Side-chain choices for a helical minibinder against a universal stress protein

This site on a universal stress protein asks a binder to handle two kinds of chemistry at once. Aromatic, leucine and proline side chains form a greasy surface spread over helices and loops, while nearby glutamines, hydroxyls and backbone groups need hydrogen-bond partners if they lose their water. The binder that has to cover both is a helical protein of 64 residues.

Target sequence: MFKSILVPIDLVDTALAQPAIATAAKLADSYDGKVRLLHVLAITPVMLAEYVPADFDDQQRQSAEAALAEIARTSGISAQRLSSSVRQGGIYHEILEEVAAVGADLIVMSSHRPAMRSYFLGSNAGHVVRYAPCSVLVVRDCT

Starting binder: NPNSPAAKRRMLALILEYNRLMGRYLMAEERKDKAEDGGDADAAEAEMQRLLEEHKEVFALMKQ

Folding the sequences together gives this model.
Amino acid sequence: MFKSILVPIDLVDTALAQPAIATAAKLADSYDGKVRLLHVLAITPVMLAEYVPADFDDQQRQSAEAALAEIARTSGISAQRLSSSVRQGGIYHEILEEVAAVGADLIVMSSHRPAMRSYFLGSNAGHVVRYAPCSVLVVRDCT
Amino acid sequence: NPNSPAAKRRMLALILEYNRLMGRYLMAEERKDKAEDGGDADAAEAEMQRLLEEHKEVFALMKQ
Repeated sequence: MFKSILVPIDLVDTALAQPAIATAAKLADSYDGKVRLLHVLAITPVMLAEYVPADFDDQQRQSAEAALAEIARTSGISAQRLSSSVRQGGIYHEILEEVAAVGADLIVMSSHRPAMRSYFLGSNAGHVVRYAPCSVLVVRDCT
Repeated sequence: NPNSPAAKRRMLALILEYNRLMGRYLMAEERKDKAEDGGDADAAEAEMQRLLEEHKEVFALMKQ
């Protein structure tokens, strides 16, 4: 029963993540569970890798970690229940890897019609639902 | 000096520009993957390549 909840966060548009965070907070409180916030950095395309500074990946990670920490601070979830992580790779692949890493028994994610700049486009959510080894809760806007 | 306020501002601007690029790039990639028509897939692929090319110069200048 939902003791380890994974919430993938798109840091480009953090407002779209708030329904998923609020839902995870309520479930964690109800089931005495923990919440892991995850952001996945996309792999830098090969054509651009030569044009970014040598420390770019480290700086991206630090920036993402800072943004995720701010979301955690304002989430309303107690610090004892909450942790965060940044991964880099294929978005749905790294979500599924983090499920294994933390033993998640639920993924709570947003699915947006269509958040044109969100990496949680329908294909990523659909892939997670299809292949996740645990329950998936997709929080949707009704339209 | 990589720790100067100006260098830190340039790095943040680079990260923000990269994130905007990747949002548009991933949207085009989804259109390519879901295309039912070879012309639509080719157009989406062309958009992906255009986005990368347009941003090479910006990134090169910003890393200095």

All structures here, and all verdicts on whether binding rises, falls or holds, are computed rather than measured. Each variant is built on the best design so far, called the baseline, and compared with it.

1. In terms of predicted binding, Lys56→Trp is a step backward from the starting baseline. Lys56, on the binder's second helix, lies against the target's Leu48 and Tyr51, and with tryptophan there the binder cannot be placed reliably. The slim, flexible lysine probably fits this spot in a way that a broader side chain cannot.

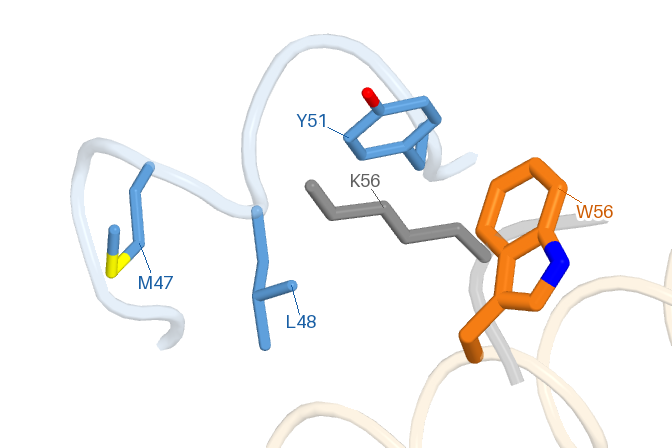
Lys56→Trp near target Met47, Leu48 and Tyr51, with the old side chain in gray, the new one in orange and target residues in blue. The close-ups each come from a single predicted structure, whose polar contacts are dashed; the description keeps to bonds found in a majority of the models.

2. Engineered into the baseline, Leu21→Glu is expected to loosen binding. Leu21, on the binder's first helix, has no steady contact with the target, yet the modelled complex becomes uncertain without it. Contacts don't explain this, though a charge here might disturb the binder's own packing.

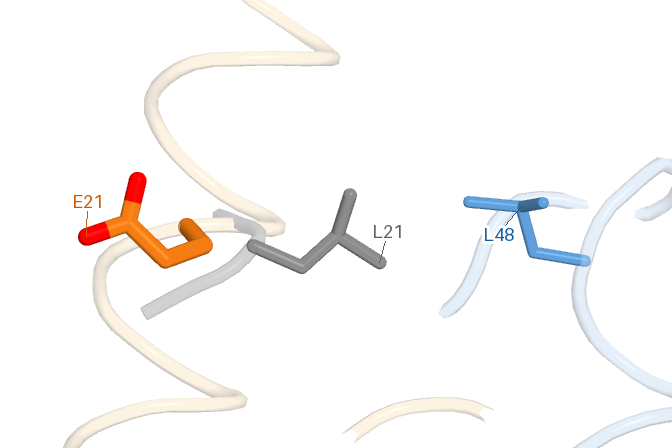
Leu21→Glu, shown with target Leu48.

3. The model says Ala60→Val + Lys63→Leu weakens the interface. On the second helix, Ala60 makes no lasting target contact, while Lys63 rests on the target's Tyr51 and Pro53. The variant has no dependable bound arrangement, and the loss cannot be assigned to either edit alone.

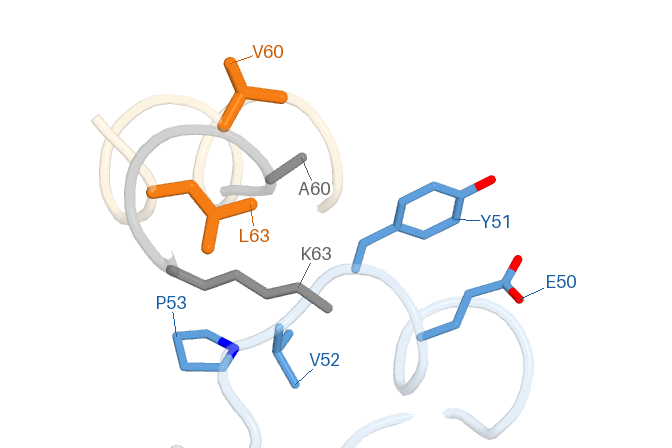
Ala60→Val + Lys63→Leu near target Glu50, Tyr51, Val52 and Pro53.

4. So here's the deal with Leu14→Ala: it is predicted to bind worse. Leu14, on the first helix, does not consistently touch the target, but trimming it leaves the binder's placement in doubt. As with binder Leu21, the effect may be indirect, perhaps through lost support between the helices.

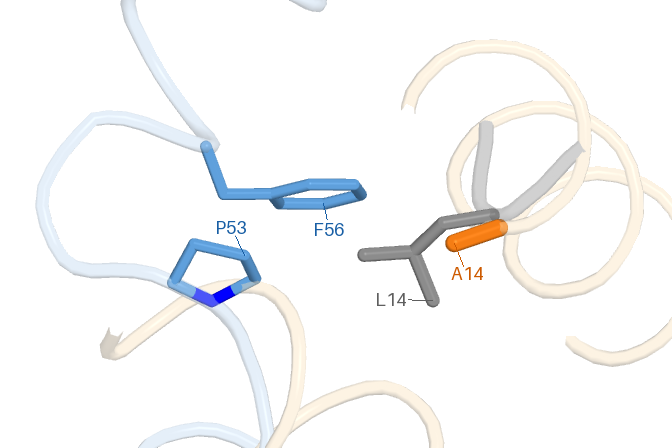
Leu14→Ala laid onto the earlier design's pose, with target Pro53 and Phe56.

5. For computed binding, Glu17→Arg + Met22→Asn is an improvement over the baseline. Both sit on the first helix, where neither Glu17 nor Arg17 steadily contacts the target. Met22 leans on target Pro45, whereas Asn22 only grazes the loop from Ala42 to Pro45. Elsewhere, binder Ile15 gains contact with target Ser63, and binder Met27 loses its packing against target Met116. This variant alone cannot show which edit matters. Both are carried forward.

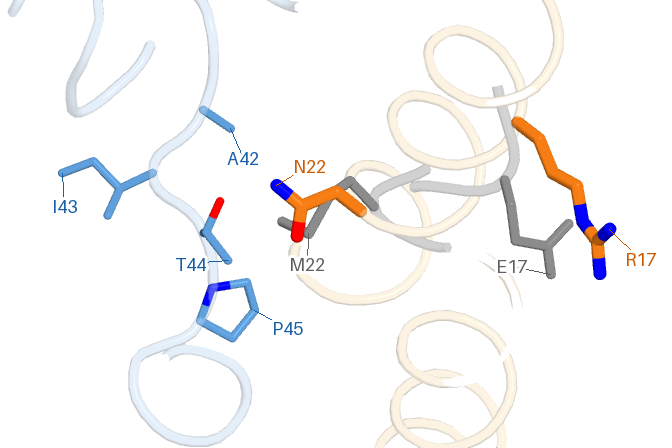
Glu17→Arg + Met22→Asn, with target Ala42, Ile43, Thr44 and Pro45.

6. Built into the new baseline, Lys56→Arg loosens modelled binding. Lysine touches both Leu48 and Tyr51 on the target, while arginine keeps only Tyr51. Since the charge is unchanged and tryptophan also fares worse, the shape of lysine looks like the important feature.

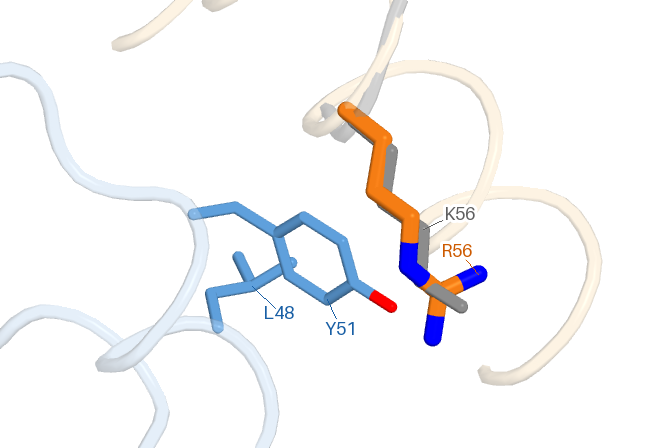
Lys56→Arg beside target Leu48 and Tyr51.

7. The model says Glu30→Gln + Phe59→Leu weakens the interface severely. In the baseline, first-helix Glu30 hydrogen-bonds to target Ser123, and second-helix Phe59 nestles among the target's Leu48, Tyr51, Val52, Pro53 and Phe56. No trustworthy complex emerges for the variant. Losing the charge, the ring or both could be responsible.

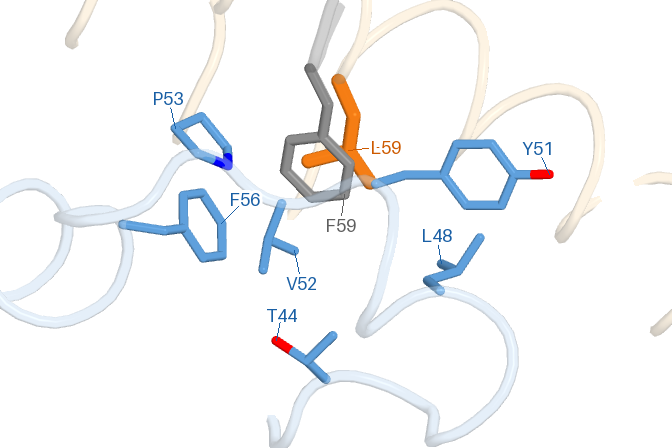
The Phe59→Leu edit among target Thr44, Leu48, Tyr51, Val52, Pro53 and Phe56.

8. Here's the deal with Phe59→Ile by itself: predicted binding is far worse. Even with binder Glu30 intact, there is no clear docking geometry, so changing position 59 is enough for a large loss. A smaller, branched side chain probably cannot fill the hydrophobic hollow that the flat ring occupies, which would also fit the leucine result.

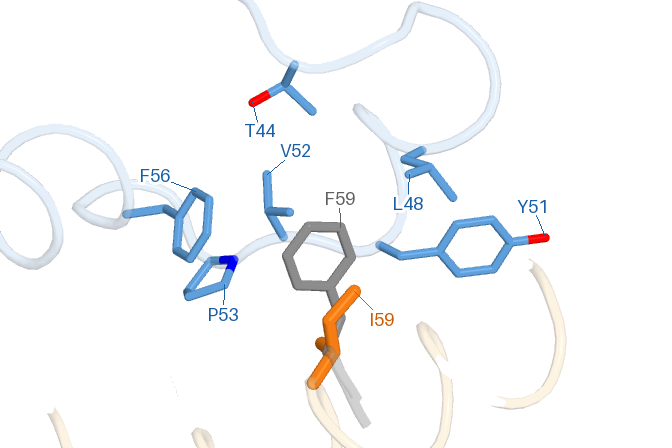
Phe59→Ile among target Thr44, Leu48, Tyr51, Val52, Pro53 and Phe56.

9. In terms of predicted binding, Asn22→Met is neither a gain nor a loss. Restoring methionine trades a light touch along the target loop for firmer contact with Ala42 and Pro45. Because the two residues perform alike, Arg17 is the likelier source of the gain in variant 5, although no direct contact explains why. The baseline keeps Asn22.

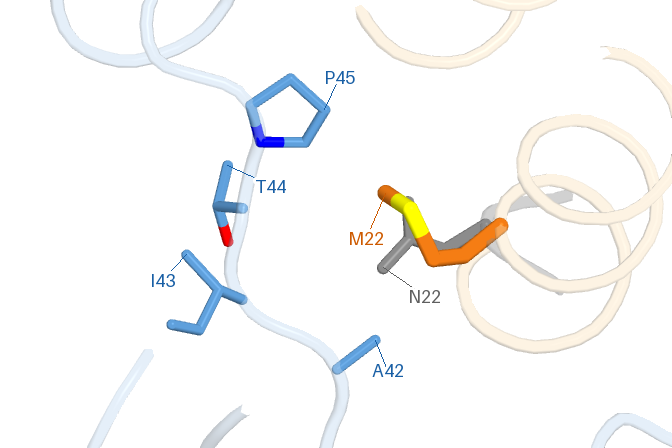
Asn22→Met beside target Ala42, Ile43, Thr44 and Pro45.

10. Introduced into the baseline, Leu26→Val is computed to loosen binding. Leu26, on the first helix, just reaches target Ala42, and valine has no steady target contact, although binder Tyr18 gains packing against target Thr44. Valine's shorter reach or its lower preference for helices may account for the loss.

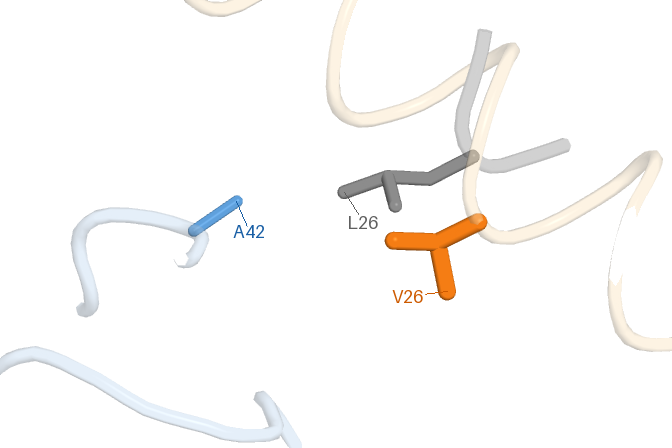
Leu26→Val near target Ala42.

11. The model says Leu12→Asp strengthens the interface. On the first helix, leucine merely brushes target Ser63, whereas aspartate hydrogen-bonds to it. A carboxylate is a natural acceptor for a serine hydroxyl, so the gain plausibly comes from giving a polar group a suitable partner. Asp12 joins the baseline.

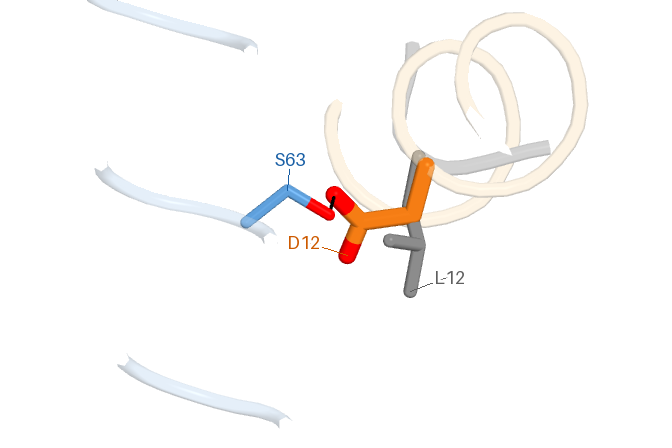
Leu12→Asp beside target Ser63.

12. So here's the deal with His55→Met: it is predicted to bind far better. This second-helix position sits against target Leu48 both before and after, so a change of partners doesn't explain the jump. Flexible, nonpolar methionine may simply mould to the leucine better than a polar ring does, and cost less to bury. Met55 is carried forward.

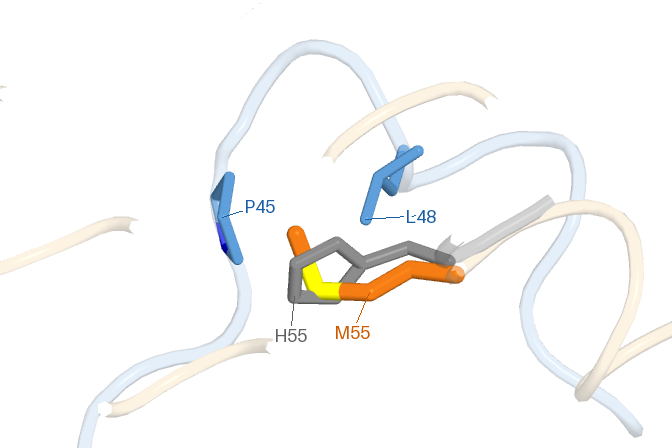
His55→Met near target Pro45 and Leu48.

13. For modelled binding, Met27→Ile comes out level with the baseline. Methionine, on the first helix, only skims target Met116, while isoleucine settles against it. The firmer contact brings no evident benefit, and Met27 stays.

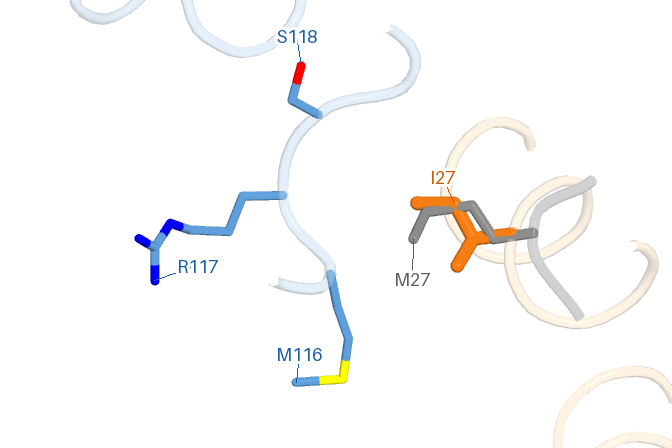
Met27→Ile near target Met116, Arg117 and Ser118.

14. Engineered into the baseline, Tyr18→His is expected to preserve binding. This first-helix tyrosine hydrogen-bonds to target Thr44 and lies against target Phe56. Histidine keeps the Phe56 contact but drops the hydrogen bond, while binder Phe59 picks up contact with Thr44. Either the bond contributes little or the new packing offsets it. The baseline retains Tyr18.

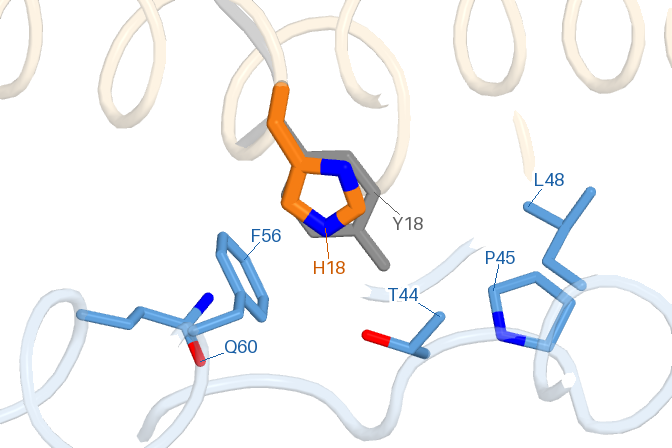
Tyr18→His with target Thr44, Pro45, Leu48, Phe56 and Gln60.

15. The model says Met11→Arg + Met27→Gln leaves the interface about as strong as before. On the first helix, Arg11 rests against target Gln59 as methionine does, presumably using its hydrocarbon stem. Gln27 gives up the faint contact with target Met116. Both positions look tolerant, though opposing effects could cancel, and neither edit is kept.

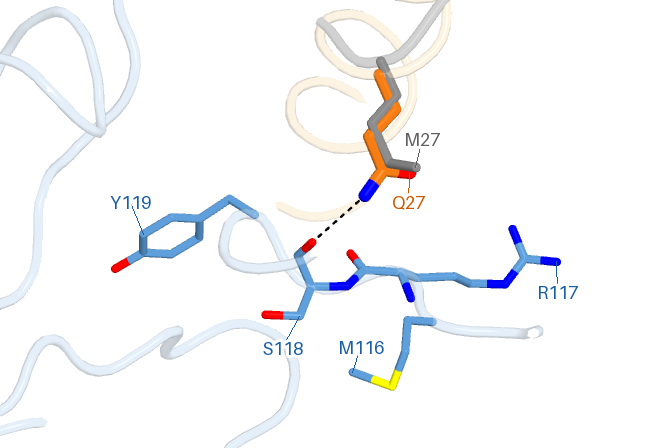
The Met27→Gln edit near target Met116, Arg117, Ser118 and Tyr119.

16. As for Lys63→Met, it is predicted to bind about the same. In this baseline, Lys63 hydrogen-bonds to the backbone of target Tyr51 and lies on Pro53, and methionine retains only the Pro53 contact. The bond therefore seems dispensable. The loss in variant 3 might reflect Val60 or the branching of Leu63, but that variant has a different baseline. Lys63 stays.

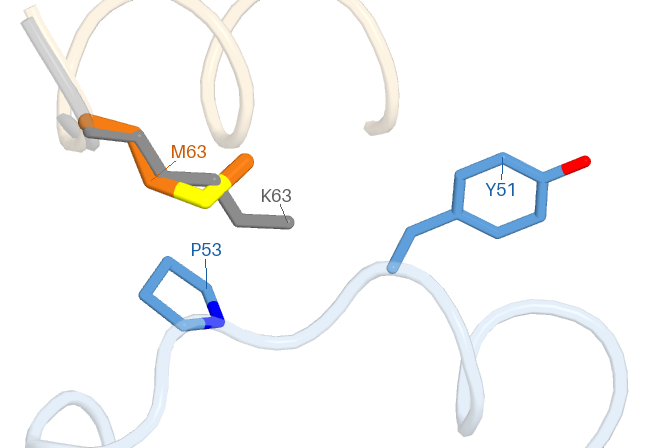
Lys63→Met beside target Tyr51 and Pro53.

The best design overall is variant 12, which carries Leu12→Asp + Glu17→Arg + Met22→Asn + His55→Met. It is predicted to bind far better than the start, and its interface is modelled with confidence.

Final binder: NPNSPAAKRRMDALILRYNRLNGRYLMAEERKDKAEDGGDADAAEAEMQRLLEEMKEVFALMKQ

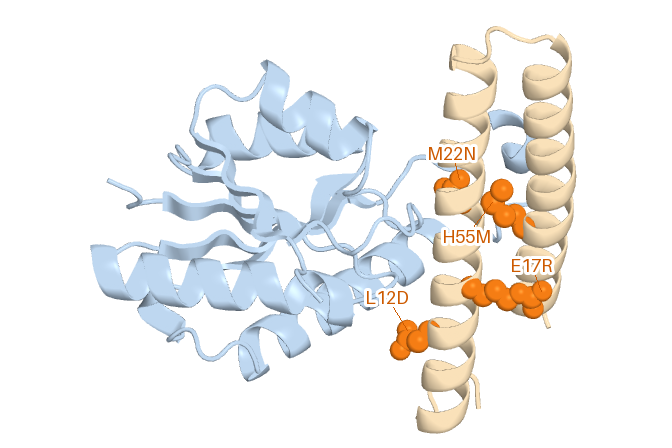
The whole final complex, with the target in pale blue, the binder in pale orange and side chains that differ from the start as orange spheres.

So what does this target want? Above all, the predictions favor nonpolar packing from the binder's second helix onto the target patch around Leu48, Tyr51, Pro53 and Phe56. That means the aromatic ring of Phe59, with Met55 and the slender Lys56 against target Leu48. Binder Leu52 and Met62 extend this surface, though no variant tests them.

Along the first helix, the predictions favor polar partners for polar groups, most clearly Asp12 for target Ser63. The final model also has hydrogen bonds from binder Asn19 to target Gln60, from binder Arg20 and Asn22 to the backbones of target Val12 and Ile43 respectively, and from binder Glu30 to target Ser123, though none of these is shown to be essential. Binder Arg17 appears helpful without a steady contact, and positions 11, 18, 22, 27 and 63 each accept at least one alternative.

The predictions argue against a branched aliphatic residue in place of binder Phe59, a bulkier one at Lys56 and valine at Leu26. They also disfavor trimming Leu14 or charging Leu21, so a binder residue that makes no steady contact with the target is not necessarily free to change.